# A nanobody against a Streptomyces helicase associated domain

The target was a helicase associated domain-containing protein from Streptomyces erythrochromogenes.

Target sequence, possibly one domain of the protein: MNGRKRHLPRPPGETPAERRAALWDRNLGIAARYAAEHGHLHVPTGCIAEGLRLDAWLYRQRRAWRNGQLTPRQQAALTELGVAVEAPSASMQVPAAGDPG

Starting nanobody, numbered sequentially along the chain: QVQLVESGGSLVQPGGSLRLSCAASGRTVSTGTFGWFRQAPGKEREFVAAIISIGDRTNYADSAKGRFTLSRDNTKNTVYLQMNSLKPDDTAVYYCAAMRKLVNFRDEESYDYWGQGTQVTVSS

This is the structural model for those sequences.
Amino acid sequence: MNGRKRHLPRPPGETPAERRAALWDRNLGIAARYAAEHGHLHVPTGCIAEGLRLDAWLYRQRRAWRNGQLTPRQQAALTELGVAVEAPSASMQVPAAGDPG
Amino acid sequence: QVQLVESGGSLVQPGGSLRLSCAASGRTVSTGTFGWFRQAPGKEREFVAAIISIGDRTNYADSAKGRFTLSRDNTKNTVYLQMNSLKPDDTAVYYCAAMRKLVNFRDEESYDYWGQGTQVTVSS
Repeated sequence: MNGRKRHLPRPPGETPAERRAALWDRNLGIAARYAAEHGHLHVPTGCIAEGLRLDAWLYRQRRAWRNGQLTPRQQAALTELGVAVEAPSASMQVPAAGDPG
Repeated sequence: QVQLVESGGSLVQPGGSLRLSCAASGRTVSTGTFGWFRQAPGKEREFVAAIISIGDRTNYADSAKGRFTLSRDNTKNTVYLQMNSLKPDDTAVYYCAAMRKLVNFRDEESYDYWGQGTQVTVSS
């Protein structure tokens, strides 16, 4: 009996979309652990954390955000970790004034 | 608007325990980063511990590791610092702080909101 059962591609009933979300959440967890250890998410170029090129993953999240490819849940999670996106706040939405009321 | 109120500071003997509370209002504790700092007489305020919202992950200053535990209770909108094995060097005013977005939780200038502080005194 080899490892076939251990590497089944997904649990019964899991859709491909659910699998992609679970993988995204796994990578977010790696970023959160990095932030908790270092105090910030200023990841150096080439950084590998828990087997993930964390610098590359964060770059892809910023790009996906700019391209409208992240869900509101994903955007909120990245915001909690201080991930900055250059998207202009005035062009597509009225941001909080930056002045907490 | 956002207010943080610390409580639980007291006089305790070496080896004793205390739990500090930081009750928040004007924002939830379920999101964002919360930290504890302390300032002993005549010294600079220093980082003690922080908790980030994603996974409730914590970090501790070397002086606190193994003795202090930071947690949050979303139902009471409160952050706790459990302090065990207290030493005279832990004597300080303890401050709760919060930041809107993670910048650097060890850097006191990254925090947007501060409590008034609660006195902890450890003496025989």

All structures and binding effects here were computed predictions, and none was measured.

## Around the target's Ala32 and Leu81

We begin with R57T, in the binder's CDR2, which was expected to lower affinity relative to the starting design. Arg57 had lain against the target's Ala32, Arg33 and Ala36, with its positive charge close to that of Arg33. With threonine, the model could not place the binder reliably. Removing the like charge was apparently not enough, perhaps because threonine failed to replace the packing. The starting design remained the parent sequence, meaning the best so far and the basis for the next step.

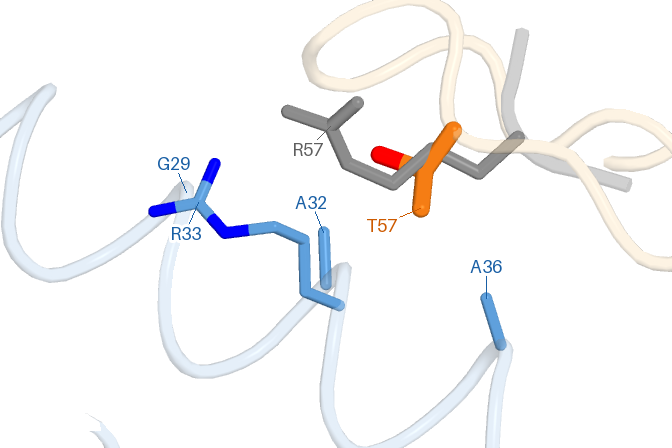
R57T near the target's Ala32, Arg33 and Ala36, with the old side chain in gray, the new one in orange and target residues in blue. In every panel, a dashed line is a polar contact in that particular model; the text counts only contacts that most of the models share.

Step 2 was L102I, in CDR3. Put simply, it was predicted to make the binder hold on far less tightly. Leu102 had rested on the target's Leu81, and the variant had no dependable docking position. Isoleucine is just as large and oily as leucine but branches nearer the backbone, so I infer that shape mattered here. The parent sequence was kept.

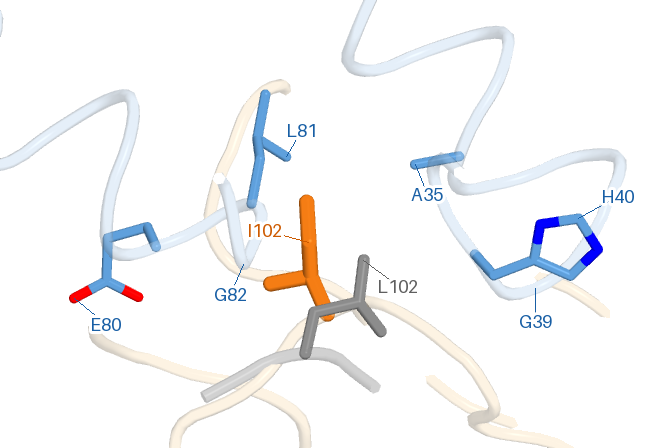
L102I laid onto the earlier pose, near the target's His40, Glu80 and Leu81.

For step 3, L102M with F105K, the affinity prediction pointed sharply down. The binder's Phe105 had covered the target's Ala36 and Gly39 and shared a backbone hydrogen bond with Gly39. Lysine brought a charge to that nonpolar contact, while methionine offered a floppier partner for the target's Leu81. Either could explain why no clear complex emerged, and both were dropped.

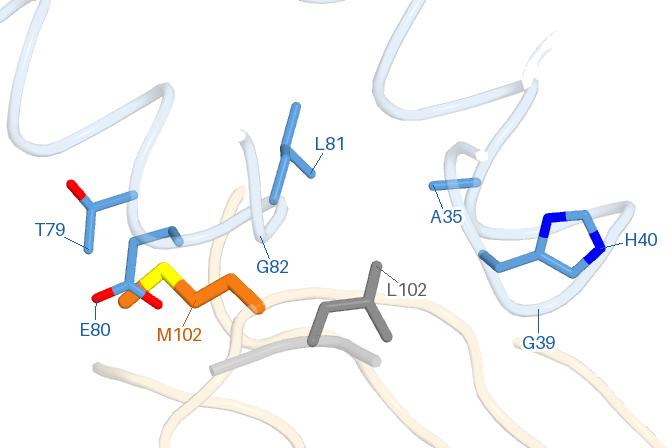
L102M laid onto the earlier pose, near the target's Ala35, His40 and Leu81.

What step 4, I52M with R106T, did to predicted binding was reduce it greatly. In CDR2, Ile52 had touched the target's Ala32. In CDR3, Arg106 had hydrogen-bonded to the backbone of the target's Glu37 and His38, at the end of a helix. Threonine probably lacked the reach for that job, but the binding mode was uncertain and methionine might have shared the blame. Neither mutation was kept.

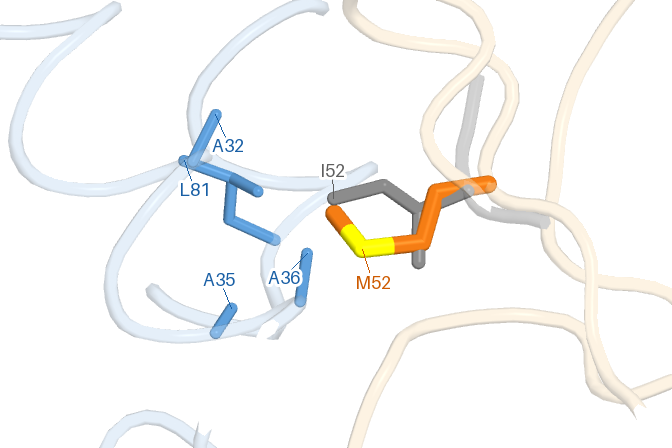
I52M near the target's Ala32, Ala35, Ala36 and Leu81.

Step 5 combined I52T and R100K, and was expected to lower affinity substantially. The binder's Arg100, in CDR3, had no consistent target contact, whereas threonine at 52 put a hydroxyl where isoleucine had met the target's Ala32. That made I52T the more obvious suspect, although a residue can also matter through loop shape. The variant could not be positioned with any certainty, and the parent sequence stood.

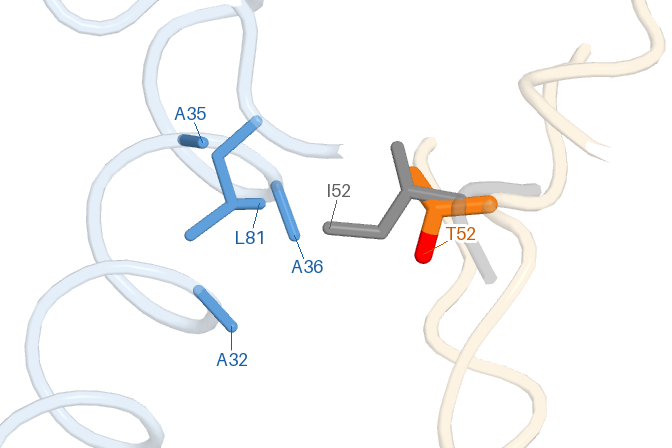
I52T laid onto the earlier pose, near the target's Ala32, Ala35 and Ala36.

Step 6 brought L102T and R106N. In plain terms, the modelled grip was much looser, with no trustworthy arrangement of the two proteins. Threonine offered less hydrocarbon to the target's Leu81 and branched early, as isoleucine had. Asparagine can donate hydrogen bonds, but may have been too short to reach the backbone of the target's Glu37 and His38. The effects could not be separated, and the pair was set aside.

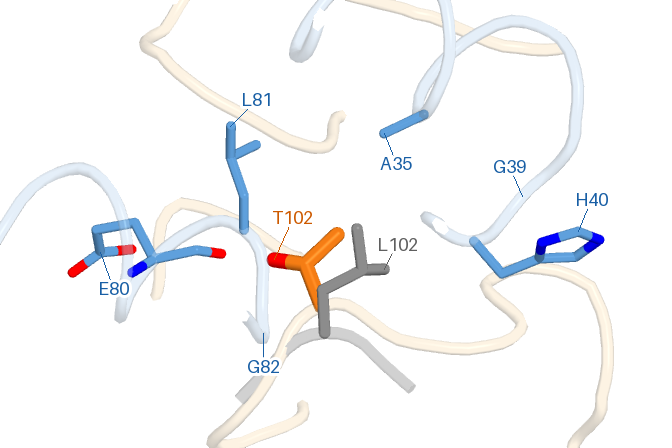
L102T laid onto the earlier pose, near the target's His40, Glu80 and Leu81.

## From the target's Thr79 across to Ala36

For step 7, K101S in CDR3, computed affinity went steeply down. The binder's Lys101 had leaned on the target's Thr79, and with serine the model found no convincing fit. We think of lysine as a charge, but it also has a long hydrocarbon stem that can pack. Serine gave up both, so either might have mattered. Lysine stayed.

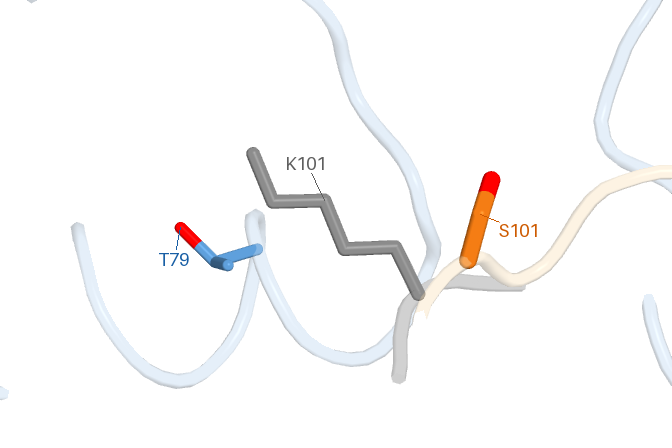
K101S laid onto the earlier pose, beside the target's Thr79.

The effect of step 8, N59R with K101P, was a large reduction in predicted binding. In CDR2, Asn59 had hydrogen-bonded to the backbone of the target's Ala36, and arginine may have been too long to reproduce that geometry. Proline at 101 again removed the long side chain from the target's Thr79, and it constrained the loop too. With the docking unresolved, neither could be singled out, and both were discarded.

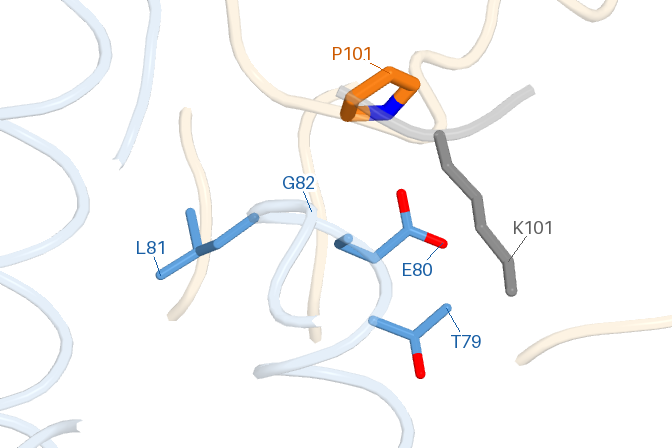
K101P near the target's Thr79, Glu80 and Leu81.

Step 9 made two CDR2 mutations, I52V and I54H, which together were expected to weaken affinity severely. Ile54 had nestled between two target helices, touching Leu28 and Ala32 on one and Ala77, Glu80 and Leu81 on the other. A flat, polar histidine seemed a poor match for that mostly hydrophobic hollow, while valine trimmed the neighbouring side chain on Ala32. No reliable structure was available to test either explanation, and the parent sequence remained.

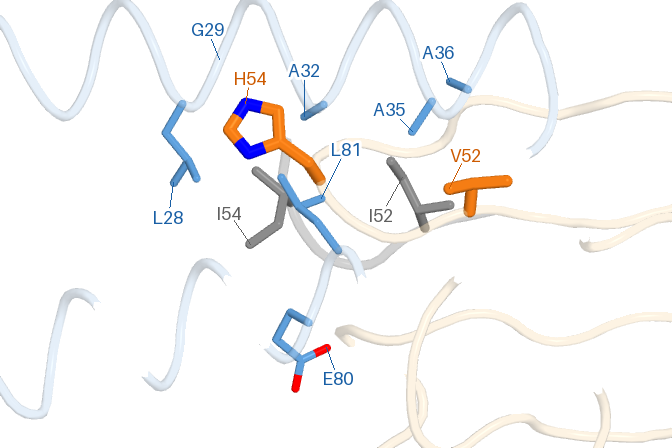
I54H and I52V near the target's Leu28, Ala32, Glu80 and Leu81.

Step 10, also in CDR2, paired S53D with N59E. Simply put, this binder was predicted to stick far less well. Ser53 had hydrogen-bonded to the target's Glu80, so aspartate set one acid beside another. Glutamate at 59 could not ordinarily donate a hydrogen bond to the backbone of the target's Ala36. Both were plausible reasons for the ill-defined complex, and neither mutation went forward.

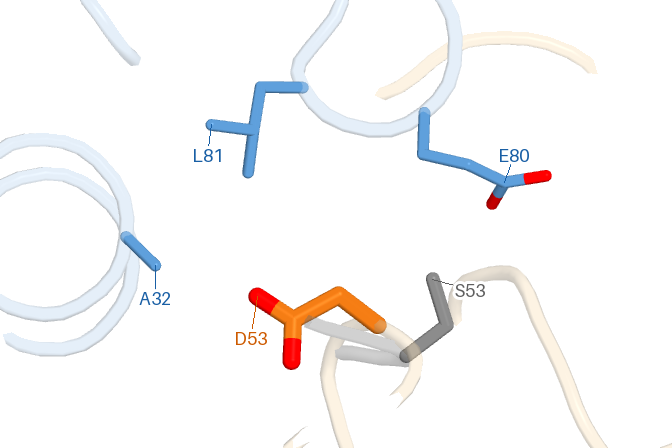
S53D laid onto the earlier pose, near the target's Ala32, Glu80 and Leu81.

For step 11, I54A with F105H, the affinity forecast was strongly downward. Alanine would have left much of the hollow by the target's Leu28 and Leu81 empty. Histidine kept a ring over the target's Ala36 and Gly39, but a more polar one. Lost hydrophobic contact at either site could explain why the model settled on no firm placement. The pair was rejected.

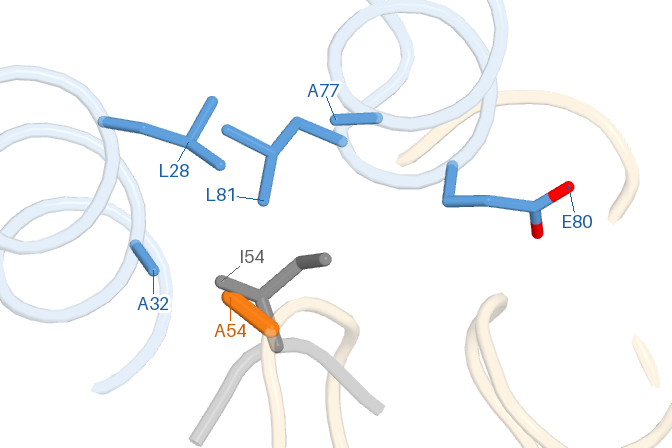
I54A near the target's Leu28, Ala32, Ala77 and Leu81.

What step 12, L102I with R106K, did to modelled binding was cut it drastically, again leaving the docking in doubt. Lysine kept the charge near the target's Glu37 and His38 but lacked arginine's broad hydrogen-bonding head. Since L102I alone had already produced a large predicted loss, we learned little about lysine here. The parent sequence was unchanged.

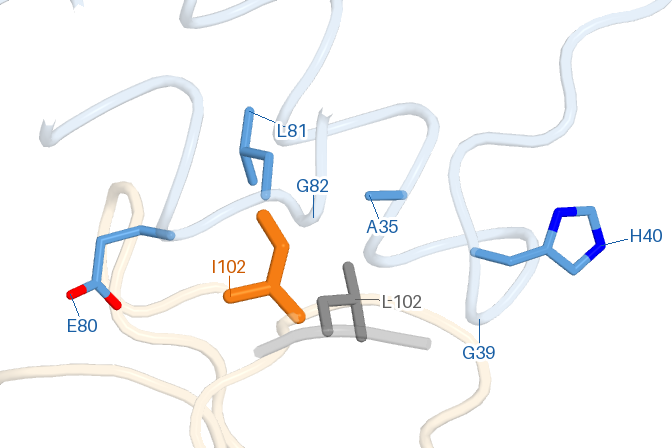
L102I laid onto the earlier pose, near the target's Gly39, His40 and Leu81.

## Along the binder's CDR3

Step 13, V103S, was expected to lower affinity by a wide margin. The binder's Val103 had only brushed the target's Gly39, His40 and His42, yet the serine variant could not be docked convincingly. Such light contacts did not explain the result. Valine may have helped shape CDR3, and it was retained.

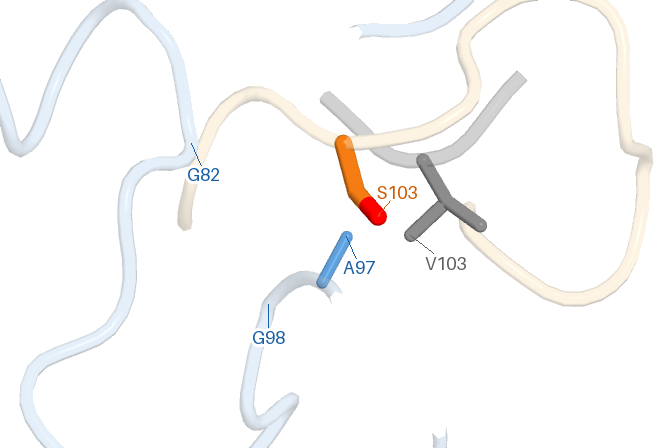
V103S with the target's Gly82, Ala97 and Gly98.

Step 14 was R100P. Put plainly, it was predicted to make the binder stick more tightly. Arg100 had lacked a stable partner on the target, and proline merely grazed the target's Thr79 and Glu80. That seemed too little to account for the gain. Proline restricts backbone motion, so it may have steadied the stretch carrying the binder's Lys101 and Leu102. This variant became the parent sequence.

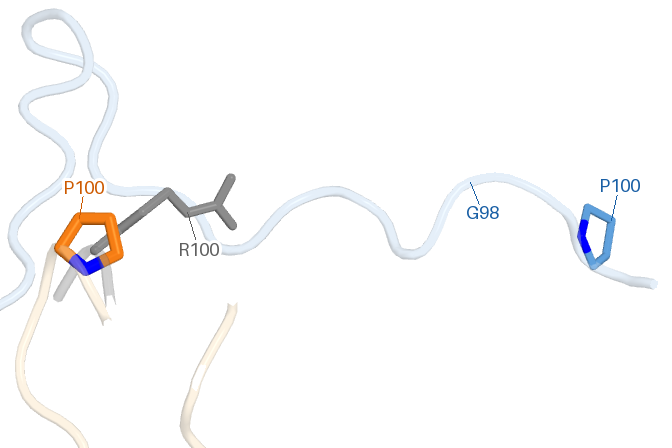
The binder's R100P with the target's Gly98 and Pro100.

For step 15, K101R with E108P, predicted affinity went up. The binder's Arg101 packed against the target's Thr79 as lysine had, keeping the long, positive side chain that serine and proline lacked. Position 108 in CDR3 made no lasting target contact before or after, so the contacts offered no clear explanation. Arginine's broader tip or a stiffer loop might have helped. Both mutations joined R100P in the parent sequence.

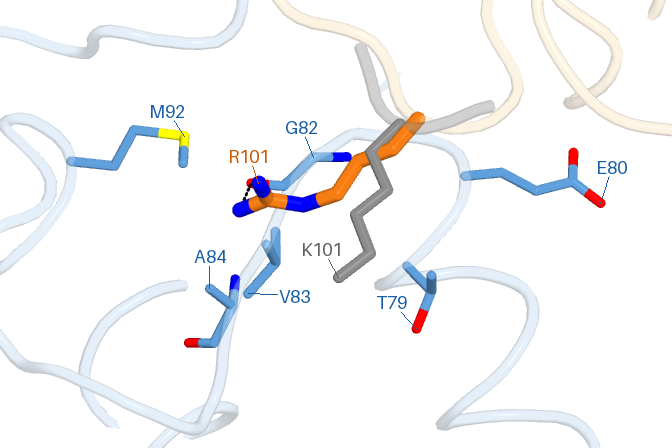
K101R near the target's Thr79, Glu80 and Gly82.

What step 16, N104D, did to computed binding was essentially nothing. The binder's Asn104 had rested against the target's His40, and aspartate did the same. The two side chains are nearly identical in shape, and this contact appeared indifferent to the added charge. The parent sequence kept asparagine.

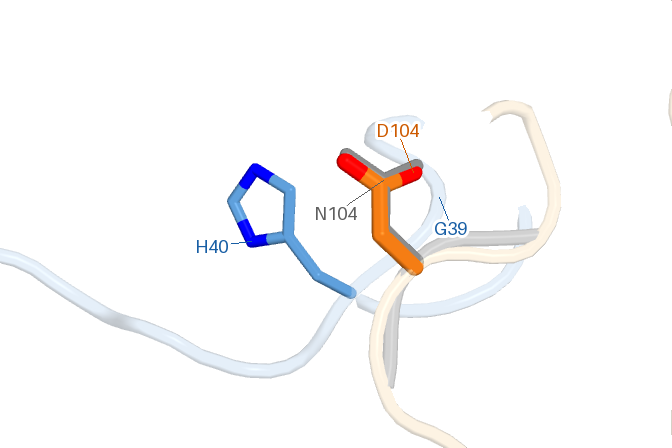
N104D beside the target's Gly39 and His40.

## CDR2 and CDR3 across the target's helices

Step 17, S53Y, was expected to reduce affinity. The binder's Ser53 had hydrogen-bonded to the target's Glu80, whereas tyrosine only packed against it, and Thr31 in CDR1 lost its own contact with Glu80. Tyrosine has a hydroxyl too, but its ring presumably carried that group too far out and crowded the site. Serine was kept.

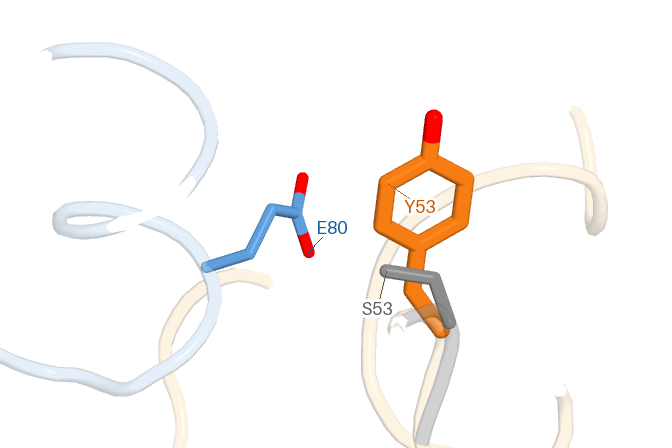
S53Y beside the target's Glu80.

Step 18 combined I52M and L102R. In short, the predicted hold was far weaker, with no well-defined complex. In the current parent sequence, Leu102 touched the target's His40 and Leu81 and formed a backbone hydrogen bond with Glu80. Arginine probably suited that snug spot poorly, though methionine at 52, by the target's Ala32, could also have contributed. Neither was adopted.

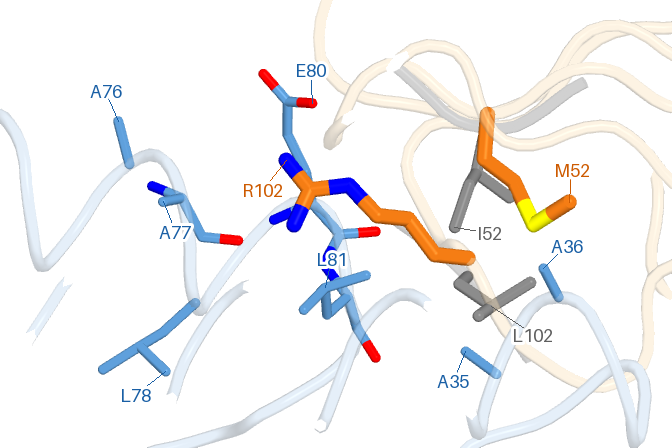
L102R and I52M laid onto the earlier pose, near the target's Ala35, Ala36, Glu80 and Leu81.

For step 19, R57P with F105I, the affinity prediction pointed up. The binder's Pro57 kept the packing on the target's Ala32, Arg33 and Ala36 without a like charge beside Arg33. Since threonine had also removed that charge, any benefit here probably depended on proline's nonpolar ring or its rigidity as well. Ile105 preserved the contacts with the target's Ala36 and Gly39, including the backbone hydrogen bond, so an aromatic ring appeared dispensable.

Nearby, the binder's Ile52 shifted from the target's Ala32 to Ala35, Leu102 also picked up Ala35, and Asn104 let go of His40. Neither mutation could take the credit alone, and both were carried forward.

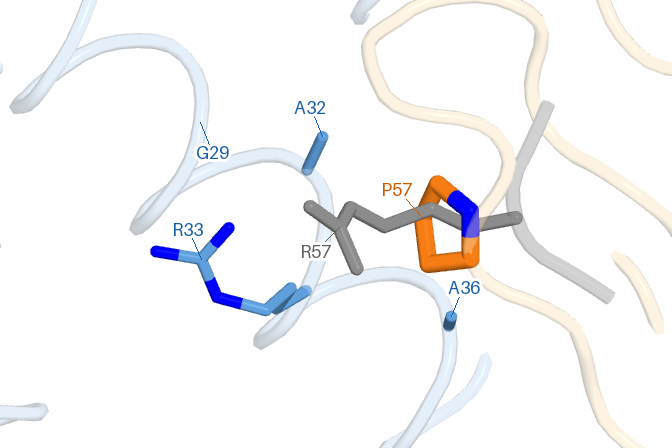
R57P near the target's Ala32, Arg33 and Ala36.

That gave the best design overall, carrying R57P, R100P, K101R, F105I and E108P. It was predicted to bind far better than the start, with a confidently modelled interface.

Final sequence: QVQLVESGGSLVQPGGSLRLSCAASGRTVSTGTFGWFRQAPGKEREFVAAIISIGDPTNYADSAKGRFTLSRDNTKNTVYLQMNSLKPDDTAVYYCAAMPRLVNIRDPESYDYWGQGTQVTVSS

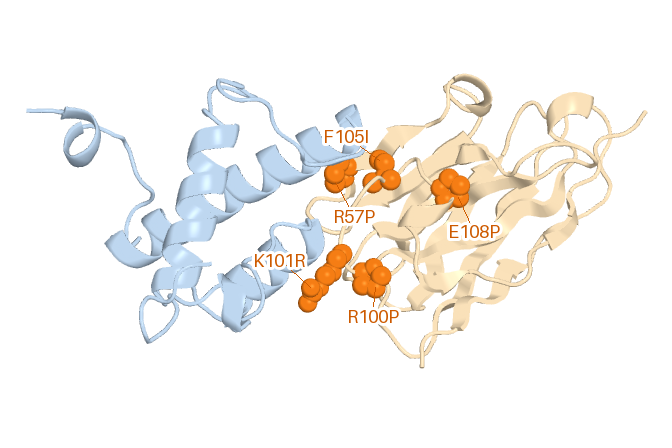
The whole final complex, with the target in pale blue, the binder in pale orange and side chains that differ from the start as orange spheres.

## What this target wants from a binder

The predictions favored well-fitted hydrophobic side chains against the target's two helices. The binder's Ile54 sat among the target's Leu28, Ala32, Ala77 and Leu81, while Ile52, Pro57 and Ile105 covered the face running from Ala32 to Gly39. The binder's Leu102 met the target's Ala35, His40 and Leu81, and even isoleucine was a poor substitute.

Around that core, they favored a small hydrogen-bond donor at binder position 53 for the target's Glu80, and a long, basic side chain at 101 against Thr79. The binder's Asn59 and Arg106 bonded to the target's backbone at Ala36, Glu37 and His38, although they, like Ile52 and Ile54, were only ever changed in pairs. Backbone hydrogen bonds also tied the binder's Gly32 and Leu102 to the target's Glu80, and Ile105 to Gly39. Proline was favored at binder position 100 and, alongside other mutations, at 57 and 108, possibly for stiffening the loops.

Within the binder, the single mutations argued against threonine at 57, tyrosine at 53, isoleucine at 102, and serine at 101 or 103. Less directly, the pairs argued against acids at 53 and 59, and against polar or charged side chains on the hydrophobic contacts at 52, 54, 102 and 105.